# Mutating an antibody Fv against a FeoA-like protein

The target was a ferrous iron transporter FeoA-like domain-containing protein from the Terrabacteria group.

Target sequence: MPLFLAPLETKIRIAKILTDEKTKHHLLNLGLCVGTEVTVVSHSANDLIIKVLDTTLALNKDTALKIIVA

Starting Fv, numbered sequentially along each chain: VH: EVHLQQSGPELVKPGASVKMSCKTSGYTSTYSSIHWMKQSHGKSLEWIGGIDTELGFATYNQKFKVRATLTVGRSSSTAYMDLRSLTSEDSAVYYCVRRTQNPDEAIIVWGAGTTVTVSS VL: DIVLTQSPGSLTVSLGQRATISCRASESLGTGGYNSLHWYQQKPGQSPKLLIYRASNLAFGIPARFNGSGSGTDFALTINPVEADDVATYFCQQTAEFPWTFGGGTKLEIK

The two are predicted to dock like this:
């Protein structure tokens, strides 16, 4: 399931990151890698706000569509 | 104003497969998912799985993963569930449920259900 | 899997009285700043109808005599006052983690 399409209230885990390597490295620096637990906090047409432990992050739609969760 | 139209009742023999449909009509927002619930007579509900309506990624309850397949026809606004290797324990009402990803539209809409009867 | 335990299994009250239905989760449902627990009403021959979402929010068109409360692992649905139209089975559902699960249900009857 793409992260961008995930339900707002369900705890989910990153299974794959299908972005380019530059973006994948940037996500790793933000603490987002395979196995990371995330929860979607809010969702708009083009933006996704997620929570990773105690940290809140914003992702654009294009990036969030390329992060696969389970 | 959103309605889910489920396919009609099914009477099948043990070992058969059934494919049921869930068509969304009326106003639809951008992103949603269709979830399938099983309810045996006089019992509670079980979540079978869900599928997003945009890209068709499915998530399954492990209990049903081997025998259930979820698909979407995006151009027809129709979700499908194929349930295989049916036994008498699969006799139930199967509901489709639409959930939106938009917080301003935290709407949960249920279909009327598809009754499946597995006769011995 | 998160197990939801509803109590009581059935409940008989007089018209105009208060009915309280409990739902206890085997794990905390407070995920992402939400208590991801929902309440449904189901009448015979009908699909479930959403009453309460995220523990305490009234769904569209639901009268204020329905009230959801609780957090973490302990949740309640209160109906006050109970009316004749409230004869139904009530279910809690969690969406805090996959697989999504339901409580066993509570039948409400009126004396």
């Amino acid at each position: 399931m793409p992260l961008f399409l995930a339900p707002l209230e369900t705890k989910i885990r990153i299974a794959k990151i299908l972005t380019d390597e530059k973006t994948k490295h940037h996500l790793l620096n933000l603490g987002l890698c395979v196995g990371t637990e995330v929860t979607v906090v809010s969702h708009s047409a083009n933006d996704l706000i997620i929570k990773v432990l105690d940290t809140t992050l914003a992702l654009n739609k294009d990036t969030a569509l390329k992060i696969i969760v389970a | 104003e959103v309605h889910l139209q489920q396919s009609g009742p099914e009477l099948v023999k043990p070992g058969a497969s059934v494919k049921m449909s869930c068509k969304t009509s009326g106003y639809t927002s951008t992103y949603s998912s269709i979830h399938w619930m099983k309810q045996s007579h006089g019992k509670s509900l079980e979540w079978i799985g869900g599928i997003d309506t945009e890209l068709g990624f499915a998530t399954y309850n492990q209990k049903f993963k081997v025998r259930a397949t979820l698909t979407v026809g995006r151009s027809s606004s129709t979700a499908y569930m194929d349930l295989r290797s049916l036994t008498s324990e699969d006799s139930a009402v199967y509901y489709c449920v639409r959930r939106t990803q938009n917080p301003d539209e935290a709407i949960i809409v249920w279909g009327a259900g598809t009754t499946v009867t597995v006769s011995s | 899997d998160i197990v939801l335990t509803q109590s009581p299994g059935s409940l008989t009250v007089s018209l105009g009285q208060r009915a309280t239905i409990s739902c206890r989760a085997s794990e905390s449902l407070g995920t992402g700043g939400y208590n991801s627990l929902h309440w449904y009403q189901q009448k015979p021959g009908q699909s479930p109808k959403l009453l309460i979402y995220r523990a305490s929010n009234l769904a569209f068109g639901i009268p204020a005599r329905f009230n959801g409360s609780g957090s973490g692992t302990d949740f309640a649905l209160t109906i006050n006052p109970v009316e004749a139209d409230d004869v139904a089975t009530y279910f809690c559902q969690q969406t805090a983690e996959f697989p999504w699960t339901f409580g066993g249900g509570t039948k409400l009857e009126i004396k």

Every structure and binding outcome here is a computed prediction, not a measurement.

## Heavy Y31→R / heavy Q101→E / light T31→V

Under these mutations, predicted affinity rose, and the variant became the working design. Light T31 had touched only target K11, whereas valine also reached E9, T10 and T39, perhaps because its extra methyl suited their carbon atoms. Heavy R31 traded tyrosine's contacts with target F4 and K61 for a hydrogen bond to H43. Heavy E101 lay against target L8, giving up glutamine's backbone hydrogen bonds to L5 and A6.

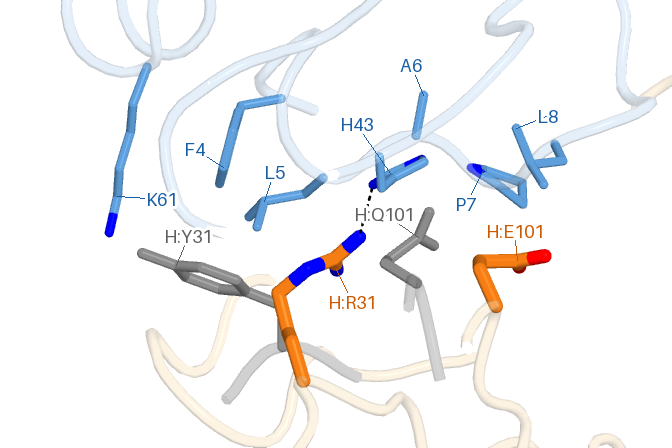
Heavy Y31→R / Q101→E, with old side chains gray, new ones orange, and target residues including L5, L8 and H43 blue. The close-ups each come from a single predicted structure, whose polar contacts are dashed; a bond that most other predictions lack is treated as absent in the text.

## Heavy R31→H / light F98→I / light W100→Y

This mutant looked like a step backward in the predictions. Heavy H31 lost the hydrogen bond to target H43. Light F98 had covered target M1, P7 and T10, but isoleucine only grazed M1 and T10. Light Y100 also let go of target P7, so that proline lost both aromatic partners, a plausible cost.

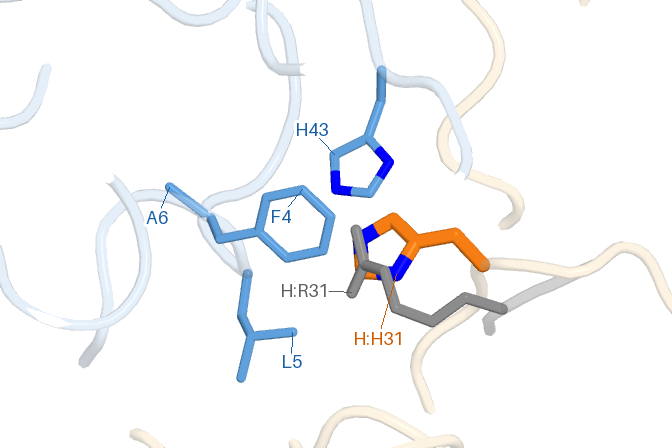
Heavy R31→H beside target L5 and H43.

## Heavy E54→W / light V31→K / light R54→Y

With this trio in place, predicted binding was far weaker than for the working design. No reliable pose emerged, but the mutations removed two salt bridges: heavy E54 to target K61, and light R54 to target E9. They also put a long, charged lysine where light V31 had fitted.

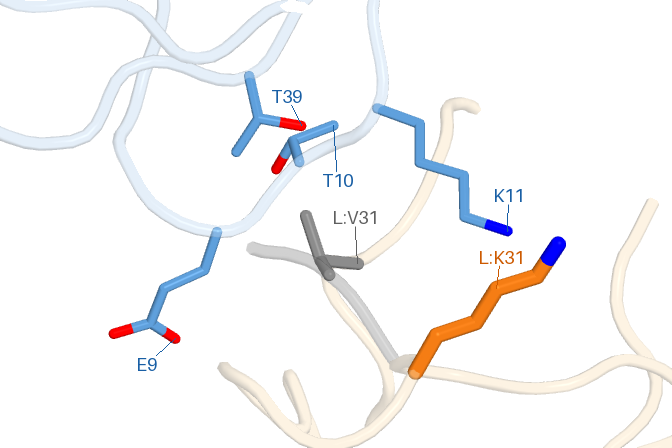
Light V31→K overlaid on the earlier pose, near target E9, K11 and T39.

## Light G32→A / light Y34→K

For modeled binding, this pair was beneficial, and both were kept. Alanine rested against target T39, which glycine had only brushed. Light Y34 had no stable contact in the working design, while lysine formed a salt bridge with target E9. Either the added methyl or the complementary charge could explain the gain.

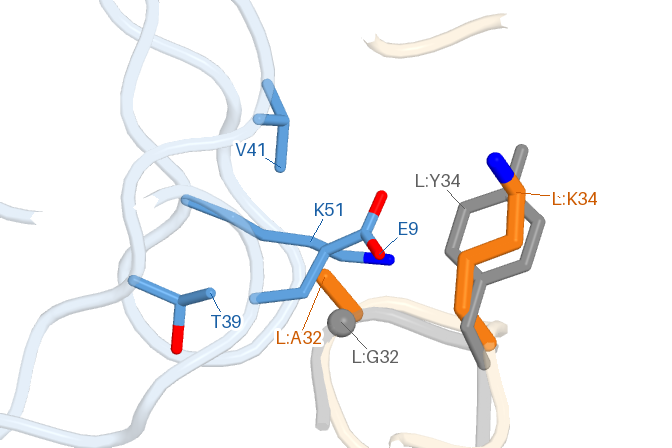
Light G32→A / Y34→K with target E9 and T39.

## Heavy F57→I / heavy E101→R / heavy P103→Y

The computed verdict on this variant was an impaired binder. Heavy I57 preserved the contacts with target P2 and L5. Heavy R101, however, left target P7 and L8 for F4, L5 and H43, and heavy Y103 lost proline's contact with target S42. The new contacts apparently did not repay the losses.

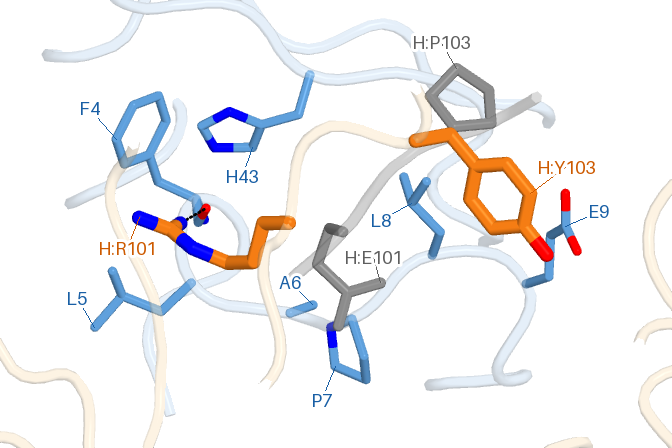
Heavy E101→R / P103→Y near target F4, L5, L8 and H43.

## Heavy F57→P / light S28→W / light F98→D

Carrying these mutations, the Fv was predicted to bind far worse, and its placement was uncertain. Light S28 had been peripheral, but heavy F57 had covered target P2 and L5, and light F98 target M1, P7, T10 and I12. Burying a charged aspartate against that mostly nonpolar patch would probably be costly.

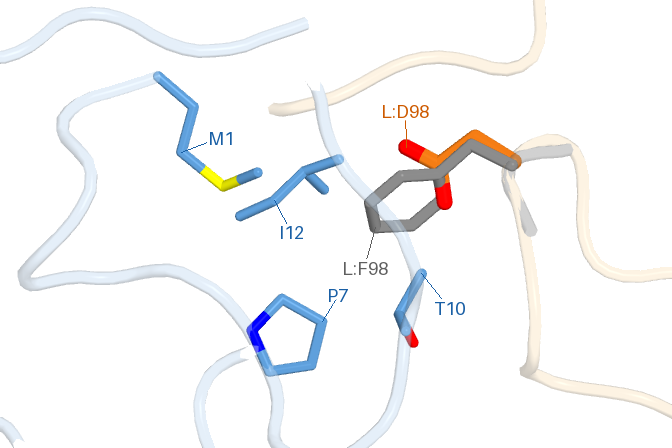
Light F98→D overlaid on the earlier pose, with target M1, P7, T10 and I12.

## Heavy R31→Y / heavy E101→Q

Under this double reversion, predicted affinity fell. Tyrosine regained target F4 and K61, and glutamine again bonded to the backbone of target L5 and A6, replacing glutamate's hold on P7 and L8. This suggested that the arginine and glutamate pair was useful, without separating their roles.

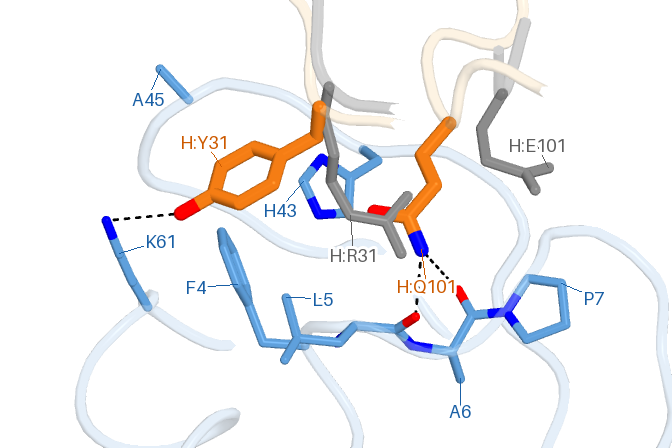
Heavy R31→Y / E101→Q among target F4, L5, H43 and K61.

## Heavy N102→S / light V31→T

Honestly, this mutant looked like a large step backward in predicted binding. The contacts did not explain it. Serine skimmed target L8 as asparagine had, and threonine met target E9, K11 and T39 just like valine.

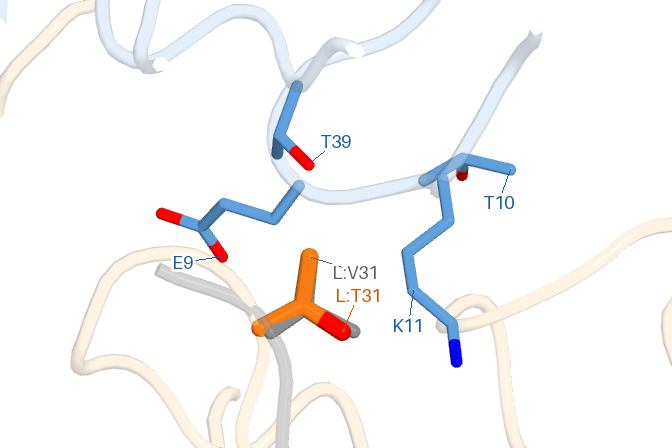
Light V31→T beside target E9, K11 and T39.

## Light E97→Y / light W100→H

With these two in place, binding was expected to be much weaker, and no dependable pose was found. Light E97 had made only glancing contact, whereas light W100 had lain against target P7 and hydrogen-bonded to T10. The smaller histidine may have been unable to do both jobs.

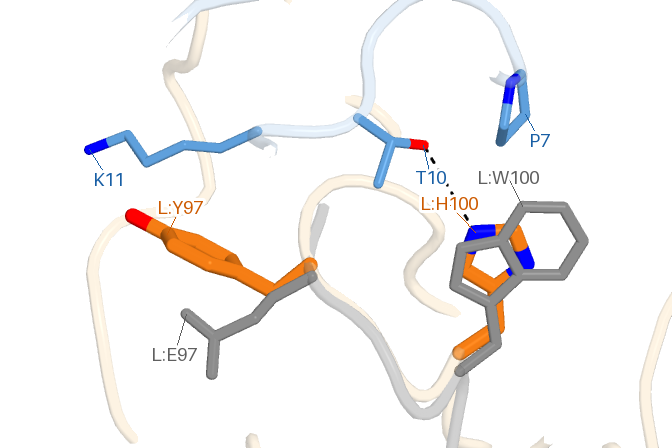
Light E97→Y / W100→H with target P7, T10 and K11.

## Heavy L55→F / heavy R99→Y

For predicted binding, this pair was very harmful. Phenylalanine kept target L5 and added L65, while tyrosine lost arginine's faint contact with target P7 and L8. Heavy E101 and P103 also slipped off target P7 and L8, respectively, hinting at a disturbed CDR-H3 loop.

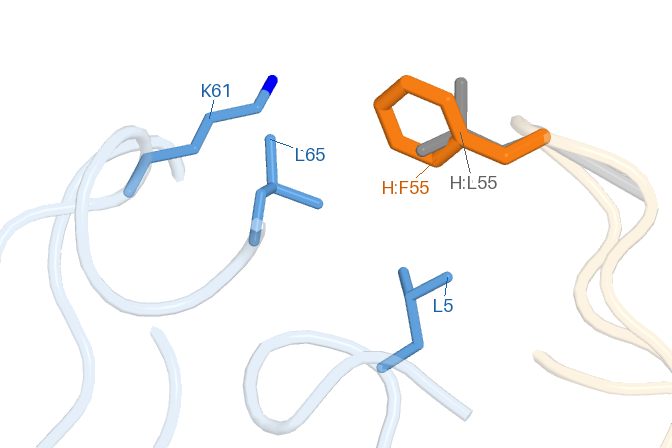
Heavy L55→F near target L5, K61 and L65.

## Heavy N102→I / light S36→Y / light E97→T

The predicted verdict was a severely impaired binder, with no trustworthy pose. Of the replaced residues, only light S36 had held a firm contact, a hydrogen bond to the backbone of target E9. Tyrosine may have been too bulky that close to the target.

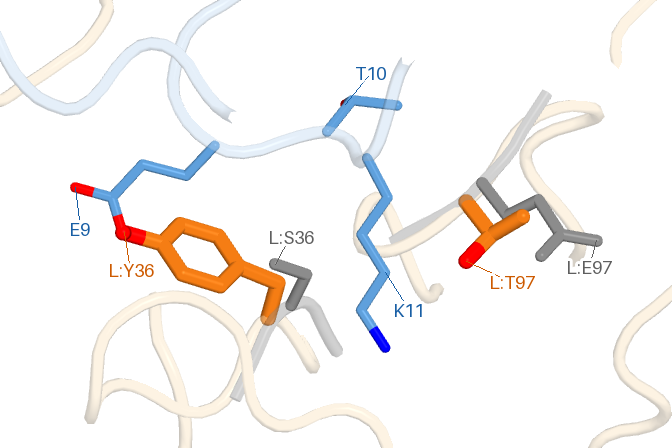
Light S36→Y / E97→T alongside target E9, T10 and K11.

## Heavy R31→M / light E97→Q

Carrying this pair, the Fv bound far worse in the model. Methionine kept target H43 but lost arginine's packing and backbone hydrogen bond at L5, consistent with a side chain that has no donor. Light Q97, like the glutamate before it, hardly reached the target.

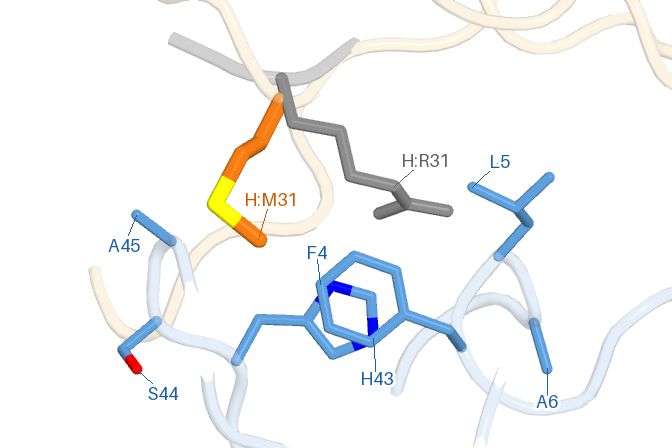
Heavy R31→M next to target L5 and H43.

## Heavy N102→S / heavy E105→L

Under these mutations, predicted affinity moved upward, and both joined the working design. The contacts offered no reason: heavy S102 still only grazed target L8, and neither residue at heavy 105 engaged the target steadily. Since serine was acceptable here, its earlier partner, light V31→T, became the likelier cause of that variant's drop.

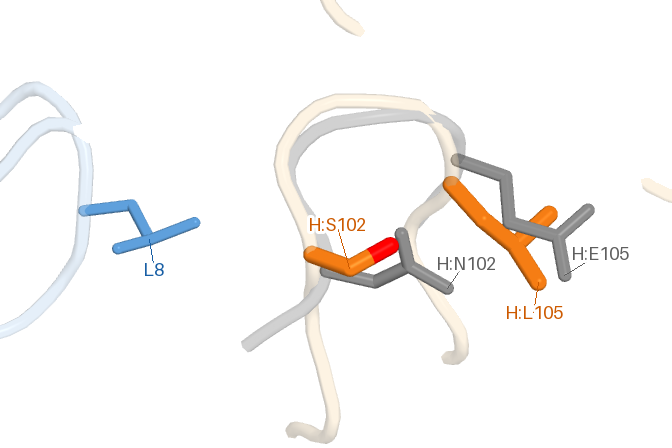
Heavy N102→S / E105→L with target L8.

## Heavy R31→Y / heavy E101→Y

This mutant looked like a setback in the predictions. Heavy Y31 hydrogen-bonded to target K61 instead of H43, and heavy Y101 left target L8 for L5 and H43. Arginine and glutamine at heavy 101 had shifted similarly, so leaving target L8 may have been a shared cost.

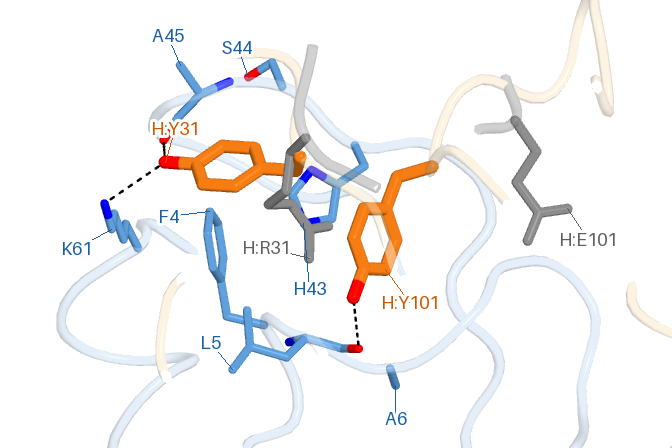
Heavy R31→Y / E101→Y around target L5, H43 and K61.

## Light V31→A / light F98→M

With both in place, computed binding was far weaker than for the working design. Alanine lost valine's hold on target E9, K11 and T39. Methionine kept target M1 and P7 but missed T10 and I12. Both side chains probably covered too little surface.

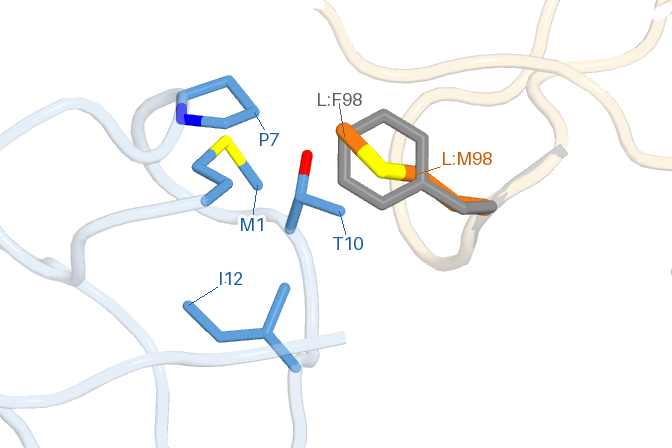
Light F98→M with target M1, P7, T10 and I12.

## The final design

The best design carried heavy Y31→R / Q101→E / N102→S / E105→L and light T31→V / G32→A / Y34→K. It was predicted to bind far better than the starting Fv, with a confidently modeled interface.

Final sequence: VH: EVHLQQSGPELVKPGASVKMSCKTSGYTSTRSSIHWMKQSHGKSLEWIGGIDTELGFATYNQKFKVRATLTVGRSSSTAYMDLRSLTSEDSAVYYCVRRTESPDLAIIVWGAGTTVTVSS VL: DIVLTQSPGSLTVSLGQRATISCRASESLGVAGKNSLHWYQQKPGQSPKLLIYRASNLAFGIPARFNGSGSGTDFALTINPVEADDVATYFCQQTAEFPWTFGGGTKLEIK

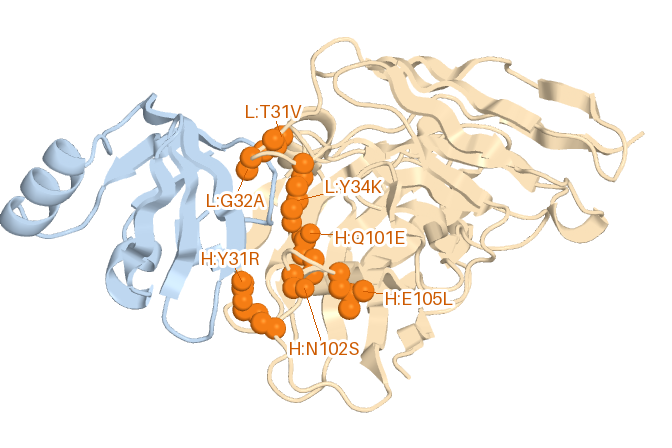
The final complex, with the target pale blue, the binder pale orange and mutated side chains as orange spheres.

## What this target wants

Mutations always came in groups, so preferences at single positions are inferences. On the light chain, the predictions favor large aromatics, F98 and W100, over target P7 and T10, and positive charges, K34 and R54, beside target E9. They also favor compact nonpolar light V31 and A32 against target T39, and a small light S36 bonding to the target backbone.

On the heavy chain, they favor R31 as a hydrogen-bond donor near target L5 and H43, E101 against target L8, and hydrophobic L55 and F57 around target L5. They argue against trimming the aromatics, removing salt bridges, crowding light 36, or making light 31 smaller or more polar.